# Shaping a nanobody against a Paenibacillus ParA family protein

The target was a ParA family protein from Paenibacillus: MSKTTVITIANQKGGTGKTITAYNLAYALSNEGKKVLLVDFDPQGNLSMCFGIEQPDQLAFSMFNVMNAIMSYEPLPPTEEYIHSHGNIDLIPSNIELSVSEINLRDEMGGEKTLASLLEPMKPNYDYIIIDTNPSLGLLTINALAASDSVLIPVKSAAMVCDRINPTAQNHCKSQKTHQSTYQH

The starting nanobody, numbered sequentially along its chain: EVQLLESGGGLVQPGGSLRLSCAASGRTDSTNAMGWFRQAPGKGREFVATIKWSSGSTYYGDSVKGRFTISRDNSKNTAYLQMNSLRAEDTAVYYCAALTRVTRPDGRTYFKVYWGQGTQVTVSS

Modelled complex:
């Protein structure tokens, strides 16, 4: 297996569709026989909920724990404690505790490379790593970009089904064609 | 282990103010930061504000910037959230959180978030 491709899915301020784009891209690649790691890097945990984690804030292990292990120079827990498998798609889930990691990153030299350090040893196991990131320009977003080969910004949003964003659940967005822009950095 | 006790919630009219308090007890000497989160009915928990314990540096969610102020009193191990210009959309259960270093029996350390029980804030005419 050659080099693993790392893609960040980001949206513009006020945009939607990044989570559904990450979900659909992972399944499309999996249907082509690729091994995919999904990284839920948004403290709202929407991607995690799309994969059946109903209460992400009650997880014993999530992105919060692995990011903080790297920042503390501690060994990671065994992968089965924080990786959730769904066929050829693996997921590292997120929750609101990840917002607290940003506080720790602010004053640390090299903190912008923490996610890259986490993902580097995982790369041999996957063809693609897809990062569903927070839309803000904080240190979490900087971490996602520093870890990525490219950035995909959905041009048109698909409706989110998760009730965190809209309590009145929307039908899936079957509106006009969904456009996705890819930026190389 | 850290225990967090919130207080100061209640019913207030739009435009009003409330001050929340969160007193930490137990093993508080390893607390790195404290903060506030909130959960409105039918929604997930939302970040509100945090304060770094040693430096006093603060960070706010976009929906509350300019209206809410987080502060601390290190001698009382207490964080405060001053909520001004309250709106109906601020109605939620407000949870205190503490980011703490935890040392496991094997000598390794991790960060852990401890949560309070929550206090109700209701903004209604």
């Amino acid at each position: 297996m050659s080099k693993t491709t790392v893609i960040t899915i980001a949206n513009q301020k006020g945009g939607t569709g990044k989570t559904i784009t990450a979900y659909n891209l992972a399944y499309a690649l999996s249907n082509e026989g690729k091994k995919v790691l999904l990284v839920d890097f948004d403290p709202q945990g929407n991607l995690s909920m799309c994969f059946g984690i109903e209460q992400p804030d009650q997880l014993a292990f999530s992105m919060f724990n692995v990011m903080n292990a790297i920042m503390s120079y501690e060994p990671l827990p065994p992968t089965e404690e924080y990786i959730h498998s769904h066929g050829n798609i693996d997921l590292i889930p997120s929750n609101i505790e990840l917002s607290v990691s940003e506080i720790n990153l602010r004053d640390e030299m090299g903190g912008e490379k923490t996610l890259a350090s986490l993902l580097e040893p995982m790369k041999p196991n996957y063809d693609y790593i897809i990062i569903d990131t927070n839309p803000s320009l904080g240190l979490l977003t900087i971490n996602a970009l520093a870890a990525s080969d490219s950035v995909l910004i959905p041009v048109k949003s698909a409706a989110m089904v998760c009730d965190r964003i809209n309590p009145t659940a929307q039908n899936h967005c079957k509106s006009q064609k969904t456009h996705q822009s890819t930026y190389q950095h | 282990e850290v225990q967090l006790l919130e207080s100061g919630g209640g019913l207030v009219q739009p435009g009003g103010s409330l001050r929340l308090s969160c007193a930490a007890s137990g093993r508080t000497d390893s607390t790195n930061a404290m903060g506030w989160f909130r959960q409105a009915p039918g929604k997930g928990r939302e970040f509100v504000a945090t304060i770094k314990w040693s430096s006093g540096s603060t960070y706010y969610g976009d929906s509350v910037k300019g209206r809410f102020t987080i502060s601390r009193d290190n001698s009382k191990n207490t964080a405060y959230l001053q909520m001004n210009s309250l709106r109906a959309e601020d109605t939620a259960v407000y949870y205190c959180a503490a980011l703490t270093r935890v040392t496991r029996p094997d000598g390794r350390t991790y960060f852990k978030v401890y949560w309070g029980q929550g206090t109700q804030v209701t903004v209604s005419s």

All structures and binding outcomes here were predicted by computer, not measured in a laboratory.

## The binder's position 99 and its surroundings

The first candidate made three swaps in CDR3: L99Y, R108G and Y110F. L99 had rested against the target's F64 and V100, R108 against its E74 and P75, and Y110 had no stable partner. Computed binding went down, and the complex could not be modelled reliably. Crowding by tyrosine or the missing arginine side chain may have contributed.

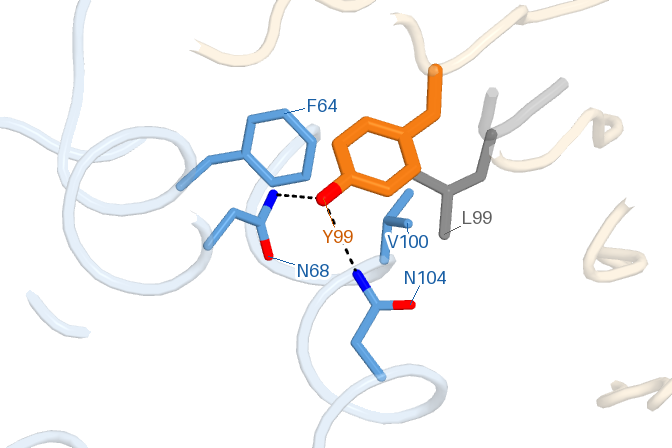
L99Y near the target's F64, N68, V100 and N104, with the old side chain gray, the new one orange and target residues blue. In every panel, a dashed line is a polar contact in that particular model; the discussion ignores those that don't recur across predictions.

Again from the starting design came A33V in CDR1, where alanine touched the target's I103, and L99E, at the leucine beside its F64 and V100. The result was a large predicted gain, and this became the template. V33 reached the target's V100 as well as I103. E99 kept leucine's contacts and added hydrogen bonds to the target's N68 and N104. Glutamate plausibly suited this mixed surface, with carbons for the greasy residues and a carboxylate for the amides, though the two swaps shared the credit.

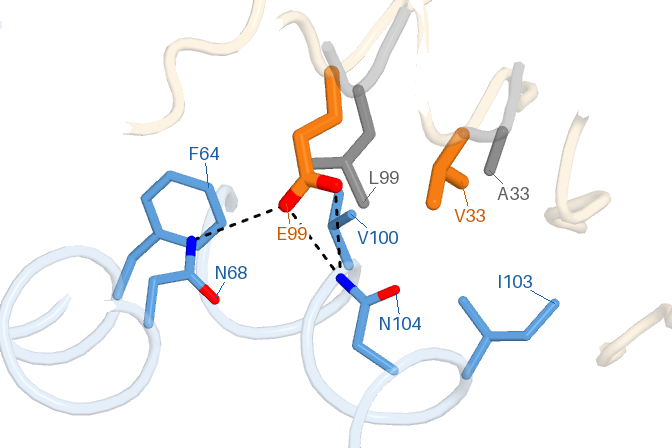
L99E and A33V with the target's F64, N68, V100, I103 and N104.

The next candidate combined E99Q, at that newly bonded glutamate, with S57R and Y59S in CDR2. S57 had grazed the target's I103 and D107, while Y59 lay against its E102 and I103. Computed binding fell steeply. R57 formed a salt bridge with the target's D107, but S59 only brushed its R106, and Q99 lost F64 and N68. Those losses probably outweighed the new charge pair.

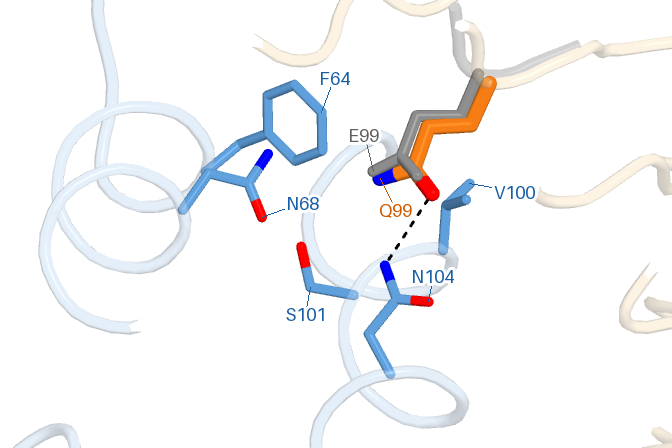
E99Q with the target's F64, N68, V100, S101 and N104.

## CDR2 and the target's I103 and R106

S57A and T109V replaced two lightly engaged residues, the serine near the target's I103 and D107 and a threonine near its E74. The score was essentially unchanged, so the template stayed. A57 still skimmed I103, and V109 settled against E74. Neither hydroxyl seemed important at this stage.

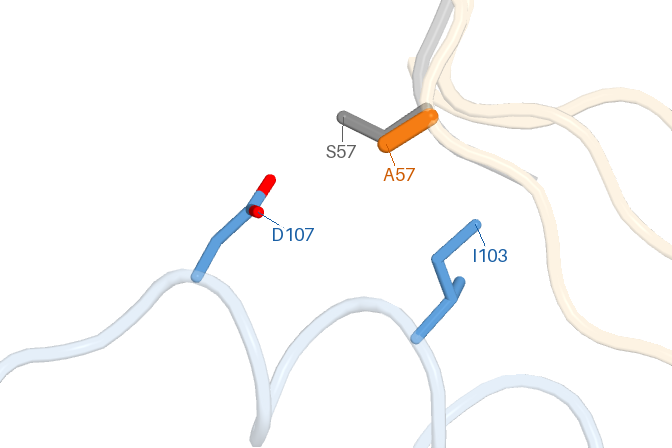
S57A with the target's I103 and D107.

N32K removed an asparagine hydrogen-bonded to the target's N104, and its companion Y59E removed the ring lying on the target's E102 and I103. This candidate was inferior by the score. E59 kept I103 and paired with the target's R106, but K32 made only glancing contact with its S72 and N104. The salt bridge apparently did not cover what was given up.

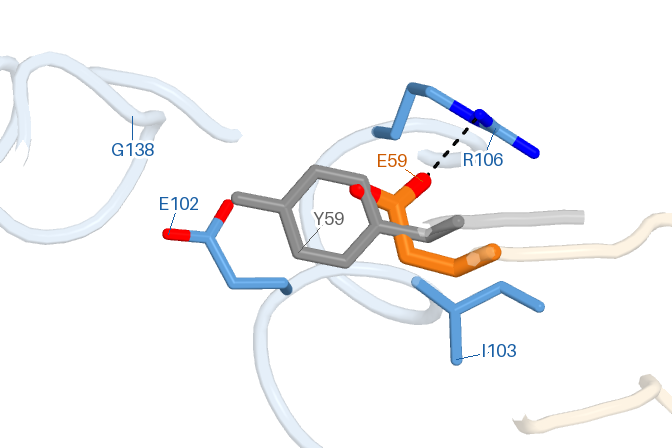
Y59E with the target's E102, I103, R106 and G138.

Two aromatic residues arrived with S57F and V113Y, replacing the serine near the target's I103 and D107 and a CDR3 valine against its F64 and E97. A large predicted loss followed. With no trustworthy pose to inspect, crowding by either ring was only a guess.

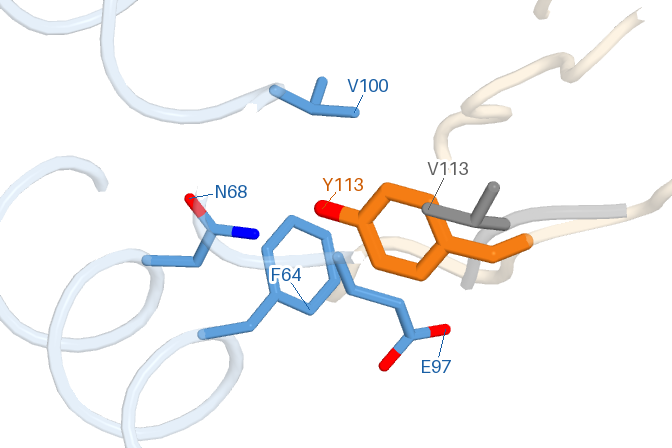
V113Y, laid onto the template's pose, with the target's F64, N68, E97 and V100.

Then came I51Y, Y59D and V113L. I51 had been at the fringe of the target's I103, Y59 against its E102 and I103, and V113 against its F64 and E97. Computed binding went up, making this the template. D59 touched the target's I103 and formed a salt bridge with R106, L113 contacted its E97 and V100, and Y51 stayed peripheral. The binder's K52 and S55 also engaged the target's D107. Since E59 had made a similar bridge in an inferior candidate, that bridge alone was an unlikely explanation.

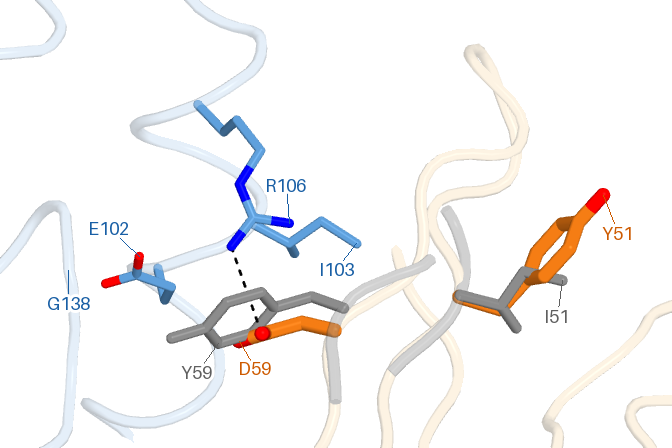
Y59D and I51Y with the target's E102, I103, R106 and G138.

## The binder's position 113 and the target's E97

D59Y, Y110H and L113S were tried together. The aspartate had been paired with the target's R106, the leucine lay on its E97 and V100, and Y110 had no regular contact. By the score, the candidate was far inferior. Yet Y59 hydrogen-bonded to the target's E102 and R106, S113 bonded to its E97, and H110 touched its F61. The binder's T58 did lose a backbone bond to R106, but the contacts did not readily explain so large a drop.

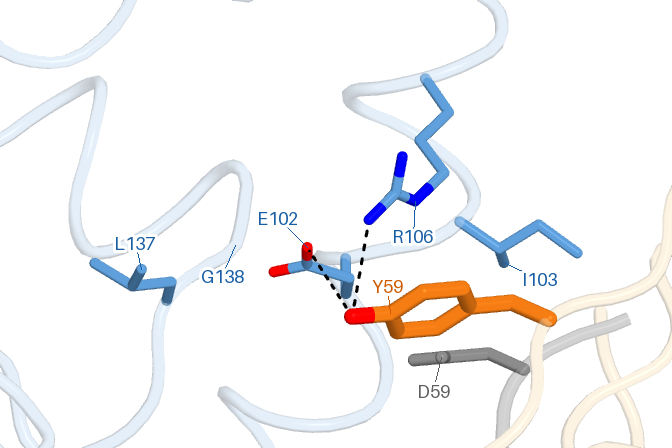
D59Y with the target's E102, I103, R106, L137 and G138.

The following candidate repeated D59Y and L113S, at the same R106 salt bridge and E97/V100 contact, but added T31I, at a threonine with no steady partner. This brought a predicted gain and a new template. Y59 lay across the target's E102, I103 and L139, hydrogen-bonding to E102 and the L139 backbone. S113 bonded to the target's E97, and the binder's E99 gained a bond to its S101. I31 found no lasting contact. The contrast with the previous candidate suggested that H110 had hurt, that I31 helped indirectly, or both.

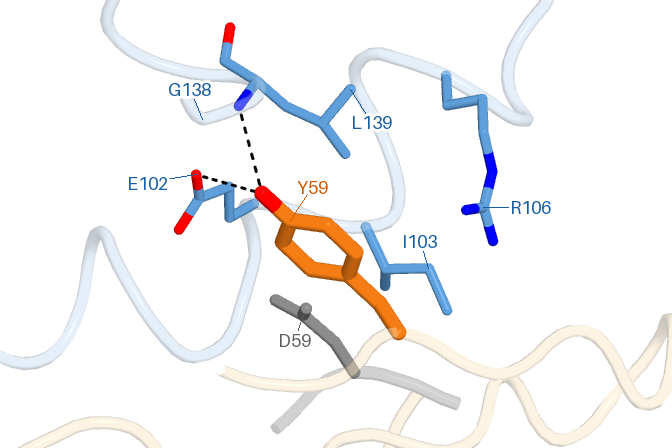
D59Y with the target's E102, I103, R106, G138 and L139.

V33S, S57P and S113V altered a valine on the target's I103 and serines hydrogen-bonded to its D107 and E97. Computed binding dropped sharply. The pose shifted, and neither S33 nor P57 held on to the target. V113 touched the target's F64, E97 and V100, but could bond to E97 only through backbone. Losing a nonpolar contact along with the serine side-chain bonds was a likely cause.

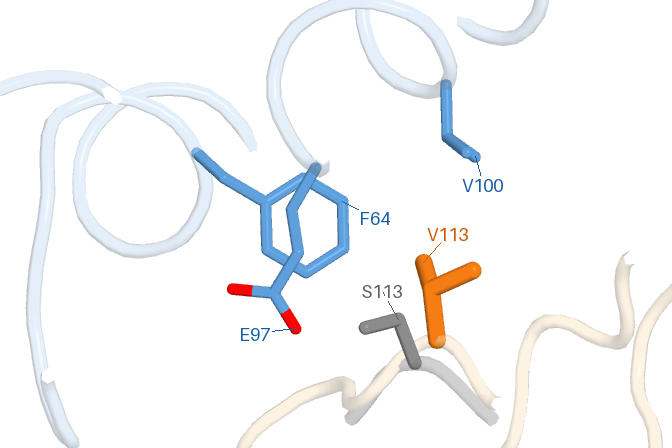
S113V with the target's F64, E97 and V100.

S113V appeared again with V33Y and E99M. Besides the serine on the target's E97 and the valine on its I103, this replaced the glutamate that touched its F64 and bonded to S101 and N104. The predicted loss was large. The pose moved once more: Y33 bonded to the target's D107, while M99 and V113 made contacts without hydrogen bonds. The binder's K52 let go of the target's N104, D107 and E108. Greasy contact seemed a poor substitute for this polar network.

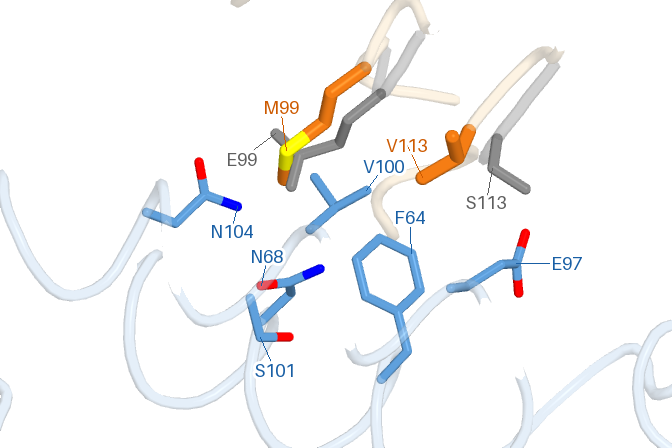
E99M and S113V with the target's F64, N68, E97, V100, S101 and N104.

## The target's E74, E102 and F64

T100I, T109V and K112R all lay in CDR3. T100 had no consistent partner and K112 grazed the target's F64, but T109 now held its E74 through backbone and side-chain hydrogen bonds. Computed binding went down a long way, and the pose became uncertain. T109V had been tolerated earlier, so either its hydroxyl had since become useful or the other swaps were responsible.

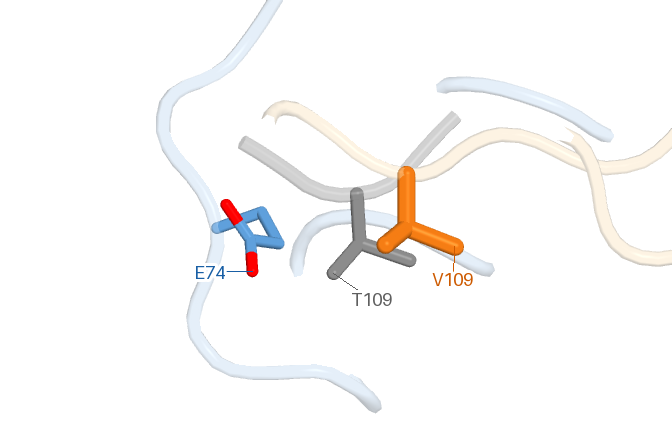
T109V with the target's E74.

N32Q lengthened a residue loosely near the target's N104 and E108, while Y59F removed the hydroxyl from the tyrosine bonded to its E102 and L139. These modest changes gave a large predicted loss. No dependable pose emerged. The missing hydroxyl was a natural suspect, though N32Q could not be excluded.

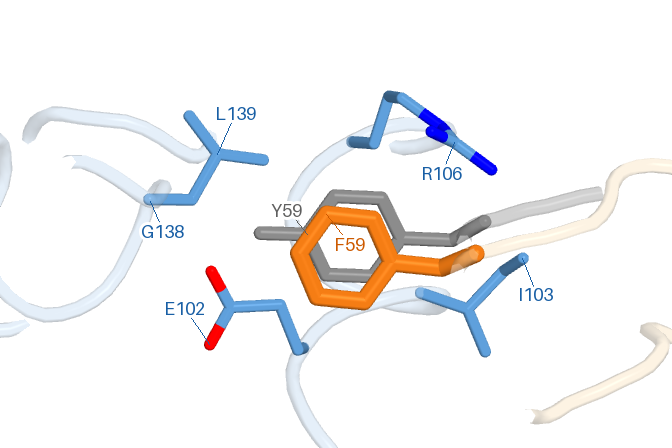
Y59F with the target's E102, I103, R106, G138 and L139.

Y59R, R108K and T109R replaced that same tyrosine, the arginine against the target's P75, and the threonine bonded to its E74. The candidate proved far inferior by the score. R59 and R109 formed salt bridges with the target's E102 and E74, respectively, but the L139 backbone bond vanished and K108 lost touch. The binder's R101 also released the target's N68 and E108. The new charge pairs apparently did not make up for these contacts.

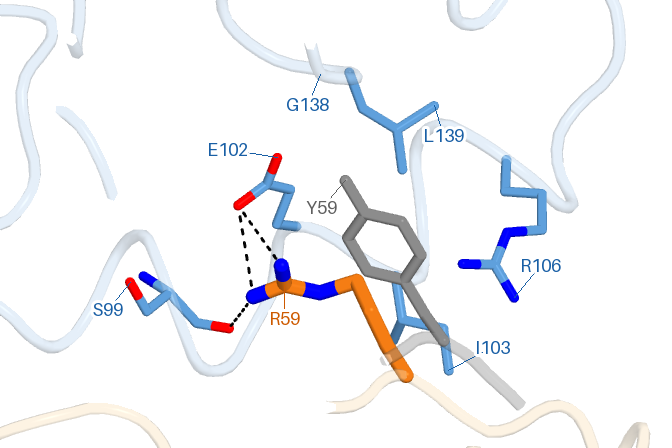
Y59R with the target's S99, E102, I103, R106, G138 and L139.

E99M returned alongside F111P. The glutamate had bonded to the target's S101 and N104, and F111 had spread over its F64, N68, A69 and S72. Computed binding fell heavily, with no reliable placement of the binder. Methionine lacks the carboxylate, and proline both removes the aromatic ring and constrains the backbone, so either could have been responsible.

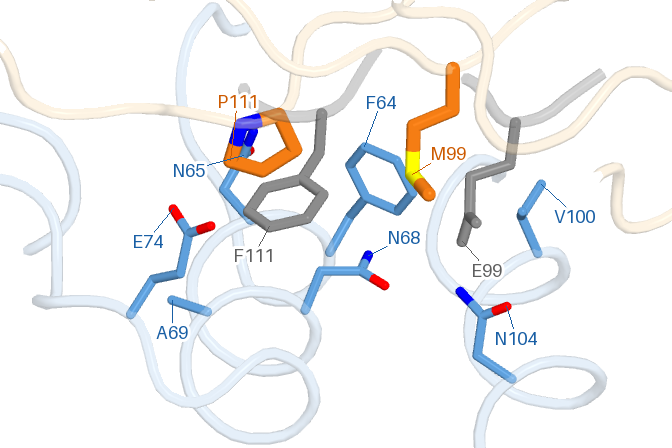
F111P and E99M with the target's F64, N65, N68, A69, E74, V100 and N104.

## What this target wants

The best design was the template that introduced T31I. It differed from the start by T31I, A33V, I51Y, L99E and V113S, with Y59 restored, and was far superior by the score, with a confidently predicted interface.

Its sequence: EVQLLESGGGLVQPGGSLRLSCAASGRTDSINVMGWFRQAPGKGREFVATYKWSSGSTYYGDSVKGRFTISRDNSKNTAYLQMNSLRAEDTAVYYCAAETRVTRPDGRTYFKSYWGQGTQVTVSS

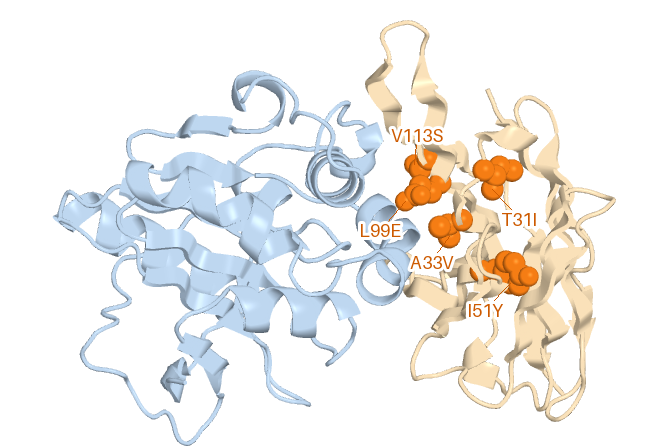
The final complex, target pale blue and binder pale orange, with side chains that differ from the start as orange spheres.

The predictions favored nonpolar contact ringed by hydrogen bonds, although every swap was judged in combination. On the binder, V33 covered the target's I103, F111 covered F64 and A69, and the framework's F37 and W115 covered I96 and V100. Around them, the preferred binder residues were glutamate at 99 for the target's S101 and N104, tyrosine at 59 for E102 and L139, serines at 57 and 113 for D107 and E97, and threonine at 109 for E74. The binder's K52 and R101 supplied positive charge for the target's E108.

The predictions disfavored candidates that replaced E99, put serine or tyrosine at 33, introduced aromatic rings at 57 and 113, or put proline at 57 or 111. They also cautioned against trading established contacts for a new salt bridge, which repeatedly accompanied lower computed binding.